Reviewing a minibinder for an Actinomycetes 8-oxo-dGTP diphosphatase

Target sequence: MSTSTQGAARAQIVAAFLRDGNRVLLCHRSPQRRWYPDVWDLPGGHVEPGECPGAALARELHEELGIKVVAPAGPPMQQIHADTFDMQIWLIESWTGAPVNVALDEHDAIAWFQENELGELRLAHDSYLAMFTEALAVR

Starting binder sequence: EDIYARLFREAIADARSPPQFFAAALKLGRELRAHSNVPDAGPNIVAIYAFSDGTEAVITLFPDGRIEARRLPSDVRWR

Folding the sequences together gives this model.
């Protein structure tokens, strides 16, 4: 038998660091969510079968925020590798439309935050605070 | 003054920062959702909160307790 019995399929997740000046857009996950309820997270979601990450990101931003973006072609600004998922995060600085909370069952708020506000938020992942602080410090 | 508008104003009265403001608003939204039998009735409640750094947040509280918030850019002071 040549097959490995370890390693369940890992979810592939894409997320956008939407930056407008010195602010990032965050989405508050509804308290009814099964995973990471009641915390601030980046907009994004799962890469579907047969979908490339850039296309998945553009689709998720449209579905969740109602905005249109050109699928990013370059490397992500950051990656998070966890036990059950891999997440790729892209810096996005331009889009068509104004972000609105379209996915009302997924998020109960969306808001822009600046660097000095991030430390008071409950964020979905431990690495976010350092990552977001560093990203917002770059001009 | 509408009962929900008053509850909203009271819930955010002690907030001193944008994160505290949103935390209070989110708590109210959950409480309204948990106790309301009229999930989509009534008008939206819109509040504008001016922070000490000169920025503003526009917050919409929907009748079902959901919140939509955006922060005005610091260079747009008349909105």
């Amino acid at each position: 038998m040549s097959t490995s019995t370890q390693g369940a399929a890992r979810a592939q997740i894409v997320a956008a660091f939407l930056r407008d000046g010195n602010r990032v857009l965050l989405c508050h996950r509804s308290p009814q969510r099964r995973w990471y309820p009641d915390v601030w997270d980046l907009p994004g979601g799962h890469v579907e079968p047969g979908e490339c990450p850039g296309a998945a990101l553009a689709r998720e931003l449209h579905e969740e925020l109602g905005i249109k973006v050109v699928a990013p072609a370059g490397p992500p600004m950051q990656q998070i590798h966890a036990d059950t998922f891999d997440m790729q995060i892209w810096l996005i600085e331009s889009w068509t439309g104004a972000p609105v909370n379209v996915a009302l069952d997924e998020h109960d708020a969306i808001a822009w935050f600046q660097e000095n506000e991030l430390g008071e938020l409950r964020l979905a992942h431990d690495s976010y605070l350092a990552m977001f602080t560093e990203a917002l410090a770059v001009r | 003054e509408d009962i929900y508008a008053r509850l909203f104003r009271e819930a955010i009265a002690d907030a001193r920062s944008p994160p505290q403001f949103f935390a209070a608003a989110l708590k109210l939204g959950r409480e309204l959702r948990a106790h309301s039998n009229v999930p989509d009735a009534g008008p939206n409640i819109v509040a504008i909160y001016a922070f000490s750094d000169g920025t503003e947040a526009v917050i919409t509280l929907f009748p079902d307790g959901r919140i939509e918030a955006r922060r005005l850019p610091s260079d747009v002071r008349w909105r």

The target is an 8-oxo-dGTP diphosphatase from Actinomycetes, or possibly one domain of it, and the binder is a 79-residue miniprotein. The site on the target combines a nonpolar patch, formed by the strand residues Trp40, Ala111 and Phe113, with an acidic rim. Glu117 and Glu120 lie on a helix to one side, while Asp38 and Asp108 accompany His28 on the strands. Every structure and binding effect described here is computed, and none of these binders has been made or assayed.

In the starting model, the binder lays its second helix across this site. Its Pro18 and Pro19 rest against the target's acidic helix, where binder Ser17 and Gln20 hydrogen bond to target Glu120. Further along, binder Phe22 covers the nonpolar patch, Leu26 meets target His28 and Asp108, and Arg30 forms a salt bridge with target Asp38. The binder's fourth strand also reaches the target, through Arg66, Glu68 and Arg71. All mutations are in the binder, and each variant is built on and compared with the template, meaning the best design up to that point.

Ser17→Arg is expected to reduce affinity sharply. The serine sits in the loop just before the second helix and hydrogen bonds to target Glu120, whereas with arginine the binder has no reliable placement on the target. A positive charge near a glutamate looks attractive, but arginine carries its polar group much farther from the backbone. The position probably needs a short side chain more than a complementary charge.

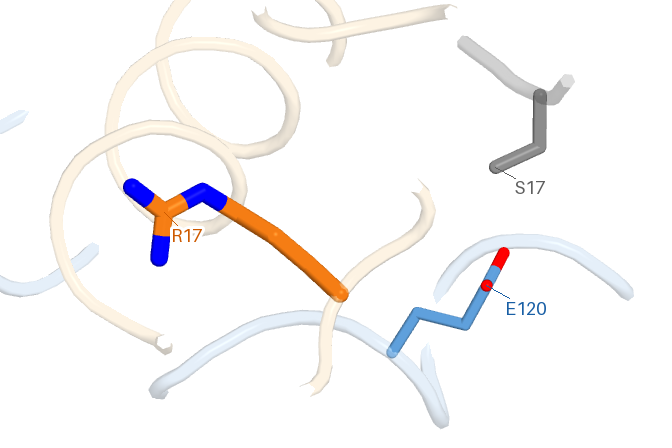
Ser17→Arg beside target Glu120, with the variant overlaid on the template's pose, the old side chain in gray, the new one in orange and the target residue in blue. These views use one predicted model apiece and draw its polar contacts as dashes; the description keeps to bonds found in a majority of the models.

Phe22→Gln + Glu68→Tyr ranks far worse. In the template, Phe22 lies against target Trp40, Ala111 and Phe113, and Glu68 hydrogen bonds to the backbone of target Asn101. The variant gives no trustworthy complex from which to read new contacts. Putting a polar amide on a nonpolar patch is a plausible cause, although its effect cannot be separated from that of the tyrosine.

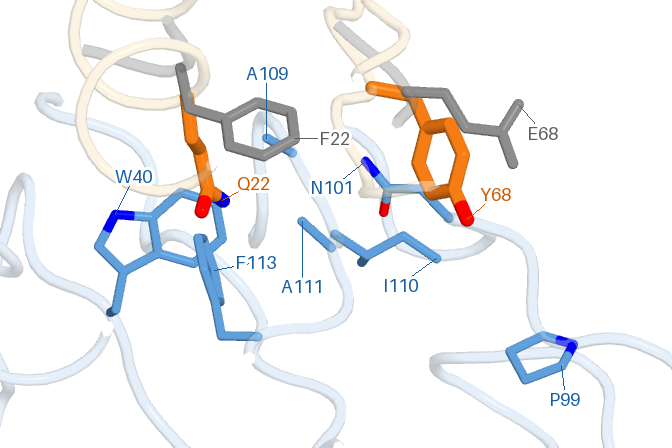
Phe22→Gln + Glu68→Tyr overlaid on the template's pose, among target residues including Trp40, Asn101, Ala111 and Phe113.

Phe21→Val + Arg71→Glu is predicted to destabilize the complex severely. Phe21, on the second helix, has no lasting contact with the target. Arg71 forms a salt bridge with target Glu117, though it also lies near the like charge of target Arg23. After the mutations, the binding geometry is uncertain. Reversing the charge could turn the attraction to Glu117 into repulsion, but this pair alone does not establish which mutation is responsible.

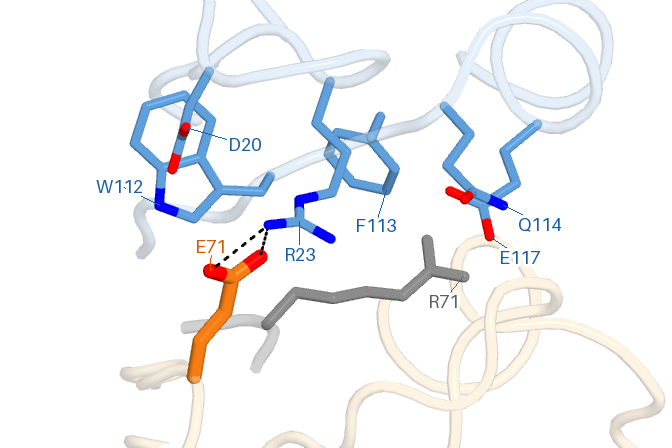
Arg71→Glu with nearby target residues, including Arg23, Trp112, Gln114 and Glu117.

With Glu68→Arg + Arg71→His, the design ranks worse. Arg68 gives up the hydrogen bond to the backbone of target Asn101 and only grazes target Val100, Leu104 and Asp108. His71 loses the salt bridge to target Glu117, instead resting on target Ala111 and hydrogen bonding to the backbone of Trp112. These new interactions on the fourth strand apparently do not repay the ones lost.

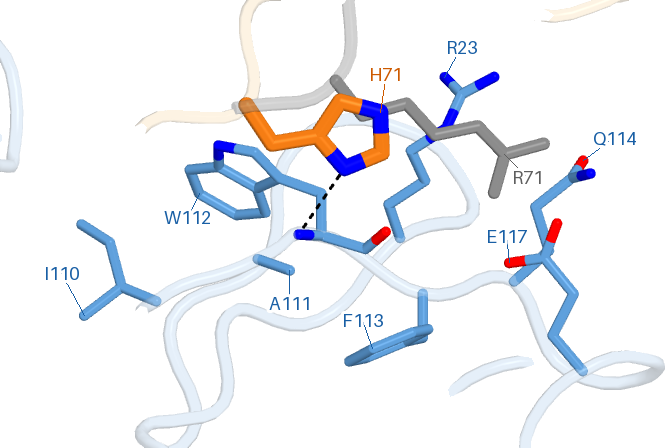
Arg71→His among target residues including Arg23, Ala111, Trp112 and Glu117.

Phe22→Trp is predicted to be very harmful. The phenylalanine's fit against target Trp40, Ala111 and Phe113 gives way to a model with no dependable binding mode. Because this mutation stands alone, it shows that aromatic character is not sufficient at position 22. The larger indole probably does not fit the space between the binder helix and the target strands.

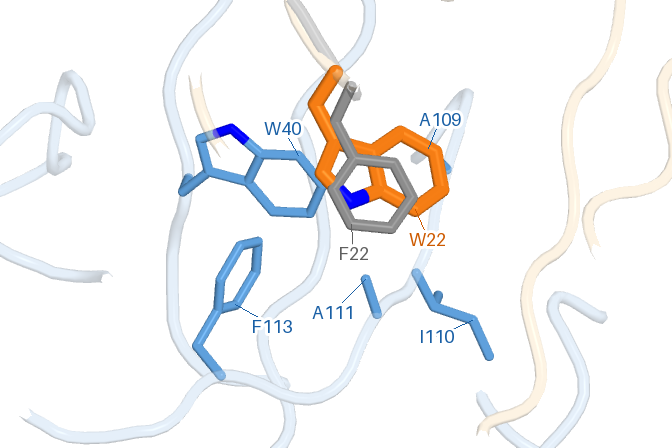
Phe22→Trp with target Trp40, Ala109, Ile110, Ala111 and Phe113.

Gln20→Arg is expected to reduce affinity. The glutamine, near the start of the second helix, hydrogen bonds to target Glu120, and the arginine variant cannot be placed with enough certainty to show a replacement contact. The penalty is smaller than at position 17, but both results suggest that this glutamate is better served by compact, neutral partners than by arginine.

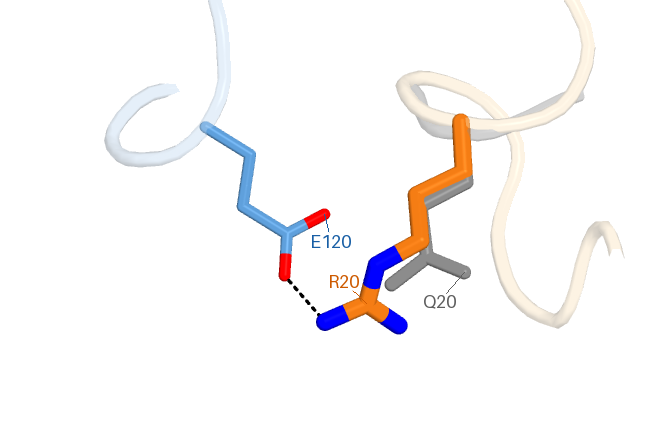
Gln20→Arg next to target Glu120.

Pro39→Phe + Glu68→Ser ranks far better and becomes the template, so both mutations are carried forward. Pro39, in the binder's first strand, has no persistent target contact, and the phenylalanine replacing it only brushes target Ile110. Ser68 drops the glutamate's hydrogen bond to the backbone of target Asn101 and makes no regular contact of its own.

These local changes hardly account for so large a gain, but the binder also adopts a different pose. Its second helix still covers the same site, while its first strand now lies along the target. Binder Asn37 meets target Asn101 and Leu104, and binder Asp40 meets target Ala111 and Trp112. Proline lacks a backbone NH and restricts strand geometry, so removing it may let this segment pair with the target. Losing the Glu68 bond may also release the earlier arrangement. Neither mutation is tested alone, so the credit belongs to the pair.

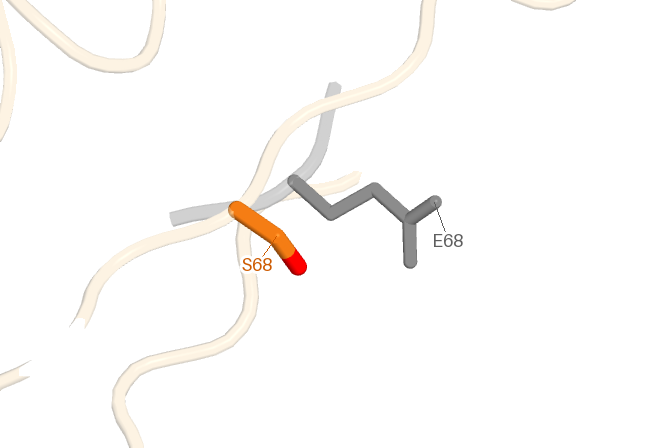
Glu68→Ser, with the earlier binder overlaid on the variant's pose and no target residue close enough to draw.

Asp40→Lys is predicted to destabilize the complex. The aspartate sits against target Ala111 and hydrogen bonds to the backbone of Trp112. Lysine keeps neither interaction, and binder Asn37 also loses its packing against target Asn101. A short carboxylate can accept a hydrogen bond from a backbone NH, which a lysine side chain cannot do, and its loss seems to loosen the strand beyond position 40.

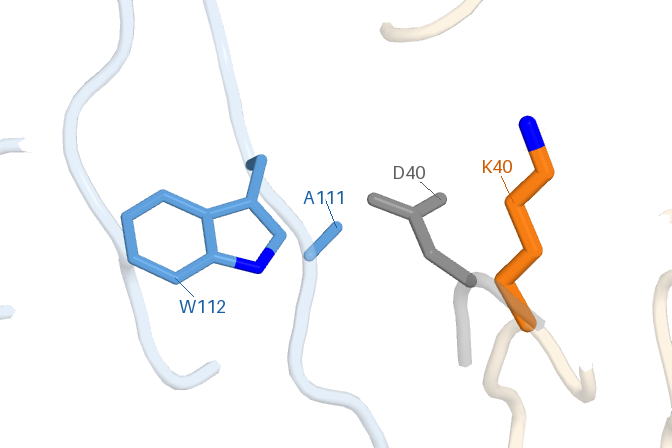
Asp40→Lys beside target Ala111 and Trp112.

For Leu26→Pro, the expected loss of affinity is large. In the template, the leucine reaches from the middle of the second helix to target His28, Asp108 and Ala109. No convincing complex is obtained with proline. It removes that reach and also breaks the helix's backbone hydrogen bonding, so it may disturb the neighboring interface residues as well.

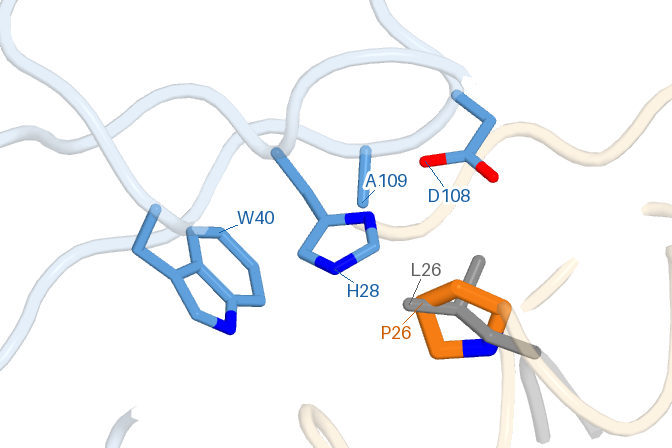
Leu26→Pro with target His28, Trp40, Asp108 and Ala109.

Pro19→Ile + Asp40→Tyr ranks much worse. Pro19 nestles among target Phe113, Glu117, Glu120 and Leu121, while Asp40 holds the first strand against target Ala111 and Trp112. With both replaced, the binder's position is unresolved. Each new side chain is bulkier than the old one and could crowd its part of the interface, but their shares of the penalty are unknown.

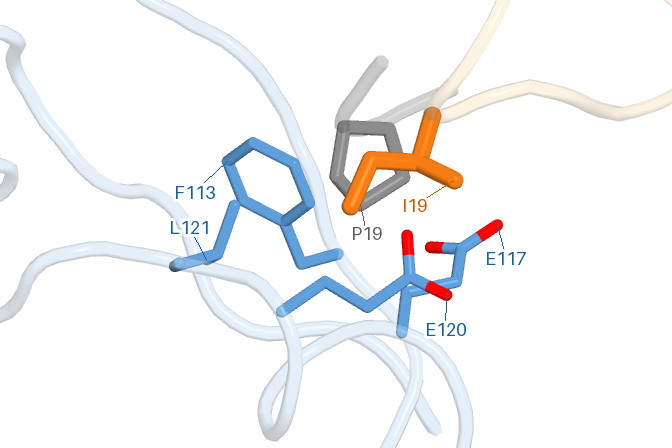
Pro19→Ile with target Phe113, Glu117, Glu120 and Leu121.

Pro19→Gly is predicted to be harmful. Glycine exchanges the ring's packing for a backbone hydrogen bond to target Glu120, and the surrounding contacts shift. Binder Pro18 now touches target Phe113, and binder Asp40 gains a backbone hydrogen bond with target Ile110. However, binder Gln20 loses its bond to target Glu120, and Phe22 loses contact with target Phe113. Proline suits the first turn of a helix, and here it appears both to fill space and to keep its neighbors aligned.

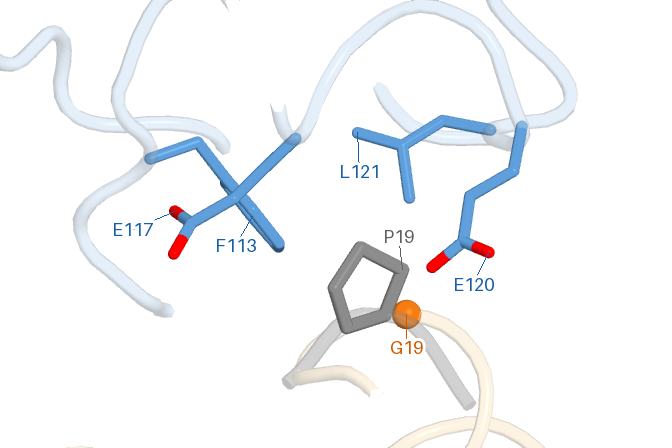
Pro19→Gly alongside target Phe113, Glu117, Glu120 and Leu121.

His35→Asn + Asn37→Ser is expected to reduce affinity greatly. Both positions are on the first strand. His35 has no consistent target contact in this template, and its replacement only skims target Gln32. Ser37 retains a hydrogen bond to target Asn101 but lacks the asparagine's packing against Asn101 and Leu104. Elsewhere, binder Asp40 loses its bond to the backbone of target Trp112, while binder Phe39 settles against target Asn101 and Ile110, and Pro18 against target Phe113. The strand seems to sit less favorably despite these additions, and either mutation could be the cause.

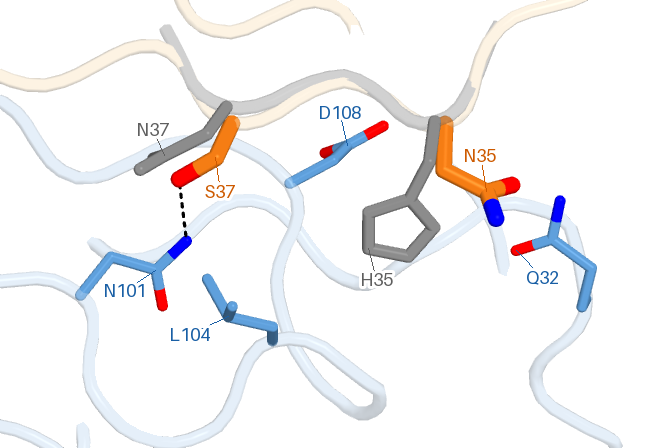
His35→Asn + Asn37→Ser with target Gln32, Asn101, Leu104 and Asp108.

Phe21→Val is predicted to stabilize the complex, and it joins Phe39 and Ser68 in the template. Neither phenylalanine nor valine makes a sustained target contact here, so the contacts do not explain the gain. An effect on how the second helix packs within the binder is one possibility. The result points toward Arg71→Glu as the problem in the earlier pairing, though only tentatively, since that variant comes from a template with a different pose.

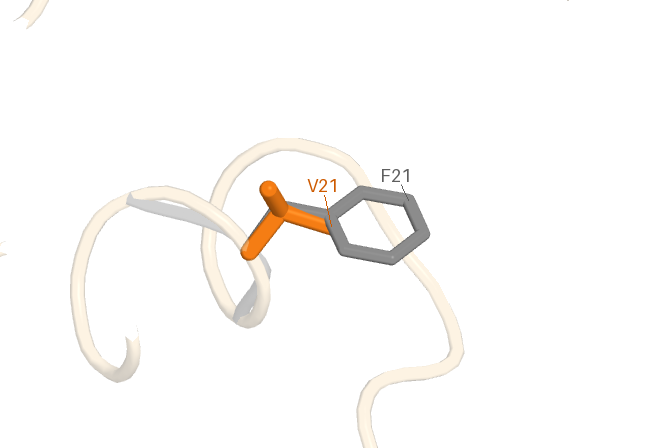
Phe21→Val, with no target residue near enough to be shown.

Ser17→Lys + Leu26→His ranks far worse. The template's serine hydrogen bonds to target Glu120 and its leucine lies on target His28, Asp108 and Ala109, but the variant has no well-defined docking arrangement. Lysine may be too long at position 17, as suspected for arginine, and a polar ring may be a poor substitute for leucine. The combined result cannot distinguish between these explanations.

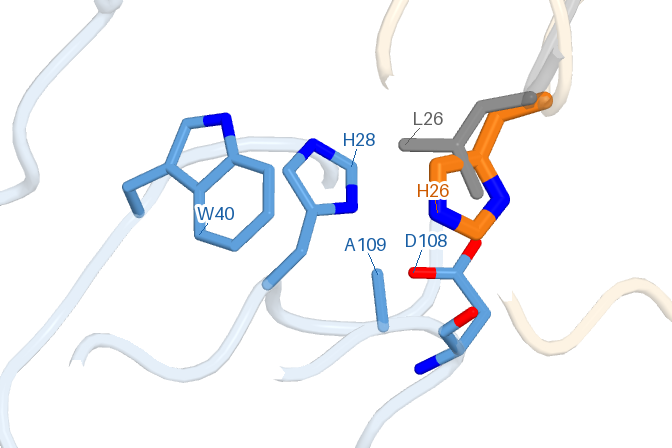
Leu26→His overlaid on the template's pose, with target His28, Trp40, Asp108 and Ala109.

Asn37→Tyr lowers the expected affinity. Tyrosine still leans on target Leu104, but it loses both the hydrogen bond and the packing that asparagine makes with target Asn101. The small amide appears to have the right length and polarity to engage both of these loop residues, whereas the larger ring serves only the nonpolar one.

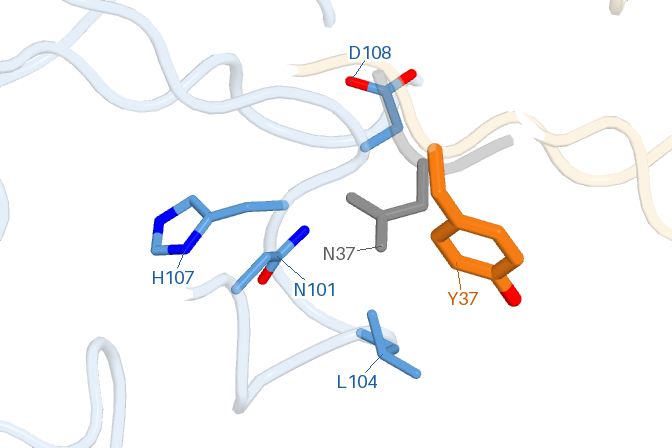
Asn37→Tyr with target Asn101, Leu104, His107 and Asp108.

Asn37→Tyr + Asp40→Tyr is predicted to be strongly destabilizing. In the template, these residues tie the first strand to target Asn101 and Leu104 at one end and to target Ala111 and Trp112 at the other. With tyrosine at both, no credible interface emerges. The penalty exceeds that of Asn37→Tyr alone on the same template, which suggests that replacing Asp40 adds damage of its own, in keeping with the lysine result.

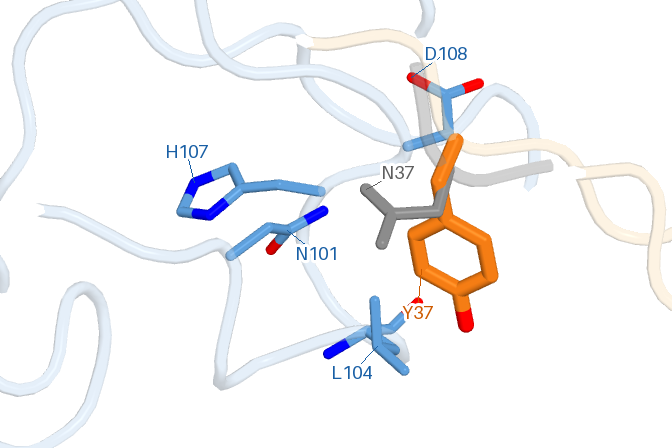
Asn37→Tyr overlaid on the template's pose, near target Asn101, Leu104, His107 and Asp108.

Phe22→Ala ranks far below the template. A methyl group cannot span target Trp40, Ala111 and Phe113 as the phenyl ring does, and the model no longer places the binder with confidence. Alanine is smaller, tryptophan is larger, and glutamine, tried only in a pair, is polar. All fare badly, which suggests that the patch selects for both the size and the nonpolar surface of phenylalanine.

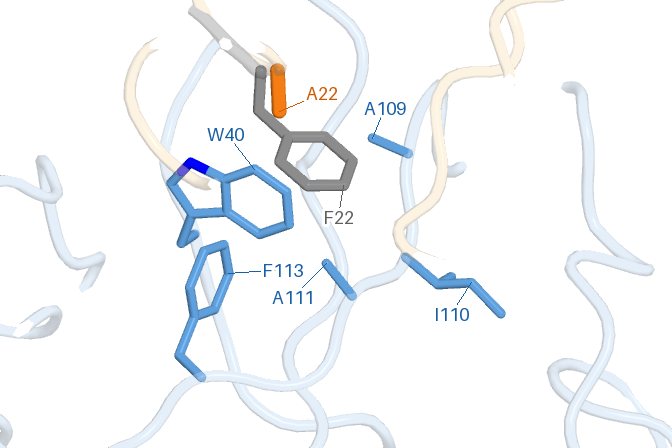
Phe22→Ala overlaid on the template's pose, with target Trp40, Ala109, Ile110, Ala111 and Phe113.

Val58→Arg is predicted to be harmless, ranking about level with the template. Position 58 is on the binder's third strand, and neither side chain maintains contact with the target. That probably explains why so large a change in size and charge matters little. The template keeps its valine.

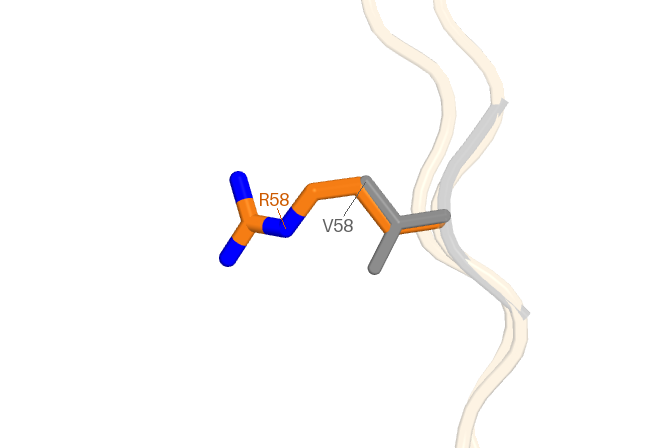
Val58→Arg, with no target residue within drawing distance.

The best design overall carries Phe21→Val + Pro39→Phe + Glu68→Ser. It ranks far better than the starting binder, and its interface is predicted with confidence.

Final binder sequence: EDIYARLFREAIADARSPPQVFAAALKLGRELRAHSNVFDAGPNIVAIYAFSDGTEAVITLFPDGRISARRLPSDVRWR

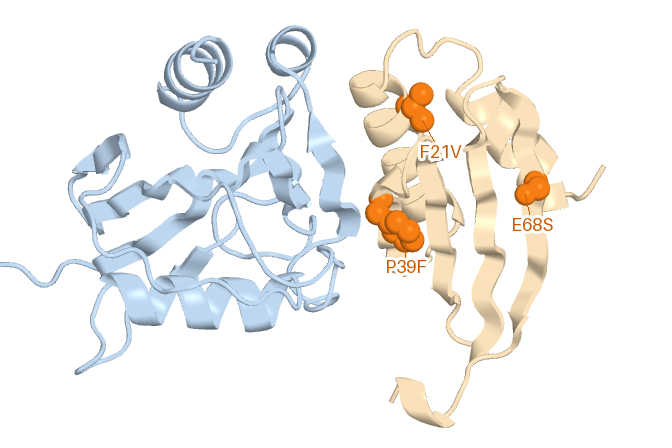
The whole final complex, with the target in pale blue, the binder in pale orange and the side chains that differ from the start as orange spheres.

For this target, the predictions favor a binder that presents a helix and a strand together. On the helix, they favor phenylalanine at position 22 over target Trp40, Ala111 and Phe113, and proline at 19 against target Phe113, Glu117, Glu120 and Leu121. Target Glu120 is best met by the neutral hydrogen bonding groups of binder Ser17 and Gln20. A helix-compatible nonpolar residue, leucine, suits position 26 against target His28, Asp108 and Ala109, although its only isolated replacement is proline. Binder Pro18 on target Glu117 and the salt bridge from binder Arg30 to target Asp38 are also in the final model, but their importance is untested.

On the strand, the favored pose pairs the backbone of binder Val38 with those of target Asp108 and Ile110. Binder Phe39 rests on target Ile110, and binder His35 touches target Leu104 and hydrogen bonds to its backbone. Short polar side chains are preferred on either side of the pairing, with Asn37 bonding to target Asn101 and Asp40 to the backbone of target Trp112. This pose appears with Phe39 and Ser68 together, and valine at 21 is predicted to help it without a lasting target contact.

The predictions argue against adding long basic residues at 17, 20 or 40 merely because the target is acidic. They also disfavor resizing the side chain at 22, removing the proline at 19, placing one in mid-helix at 26, and putting bulky aromatics at 37 or 40. At these positions, close fit and well-placed hydrogen bonds appear to count for more than extra charge or bulk.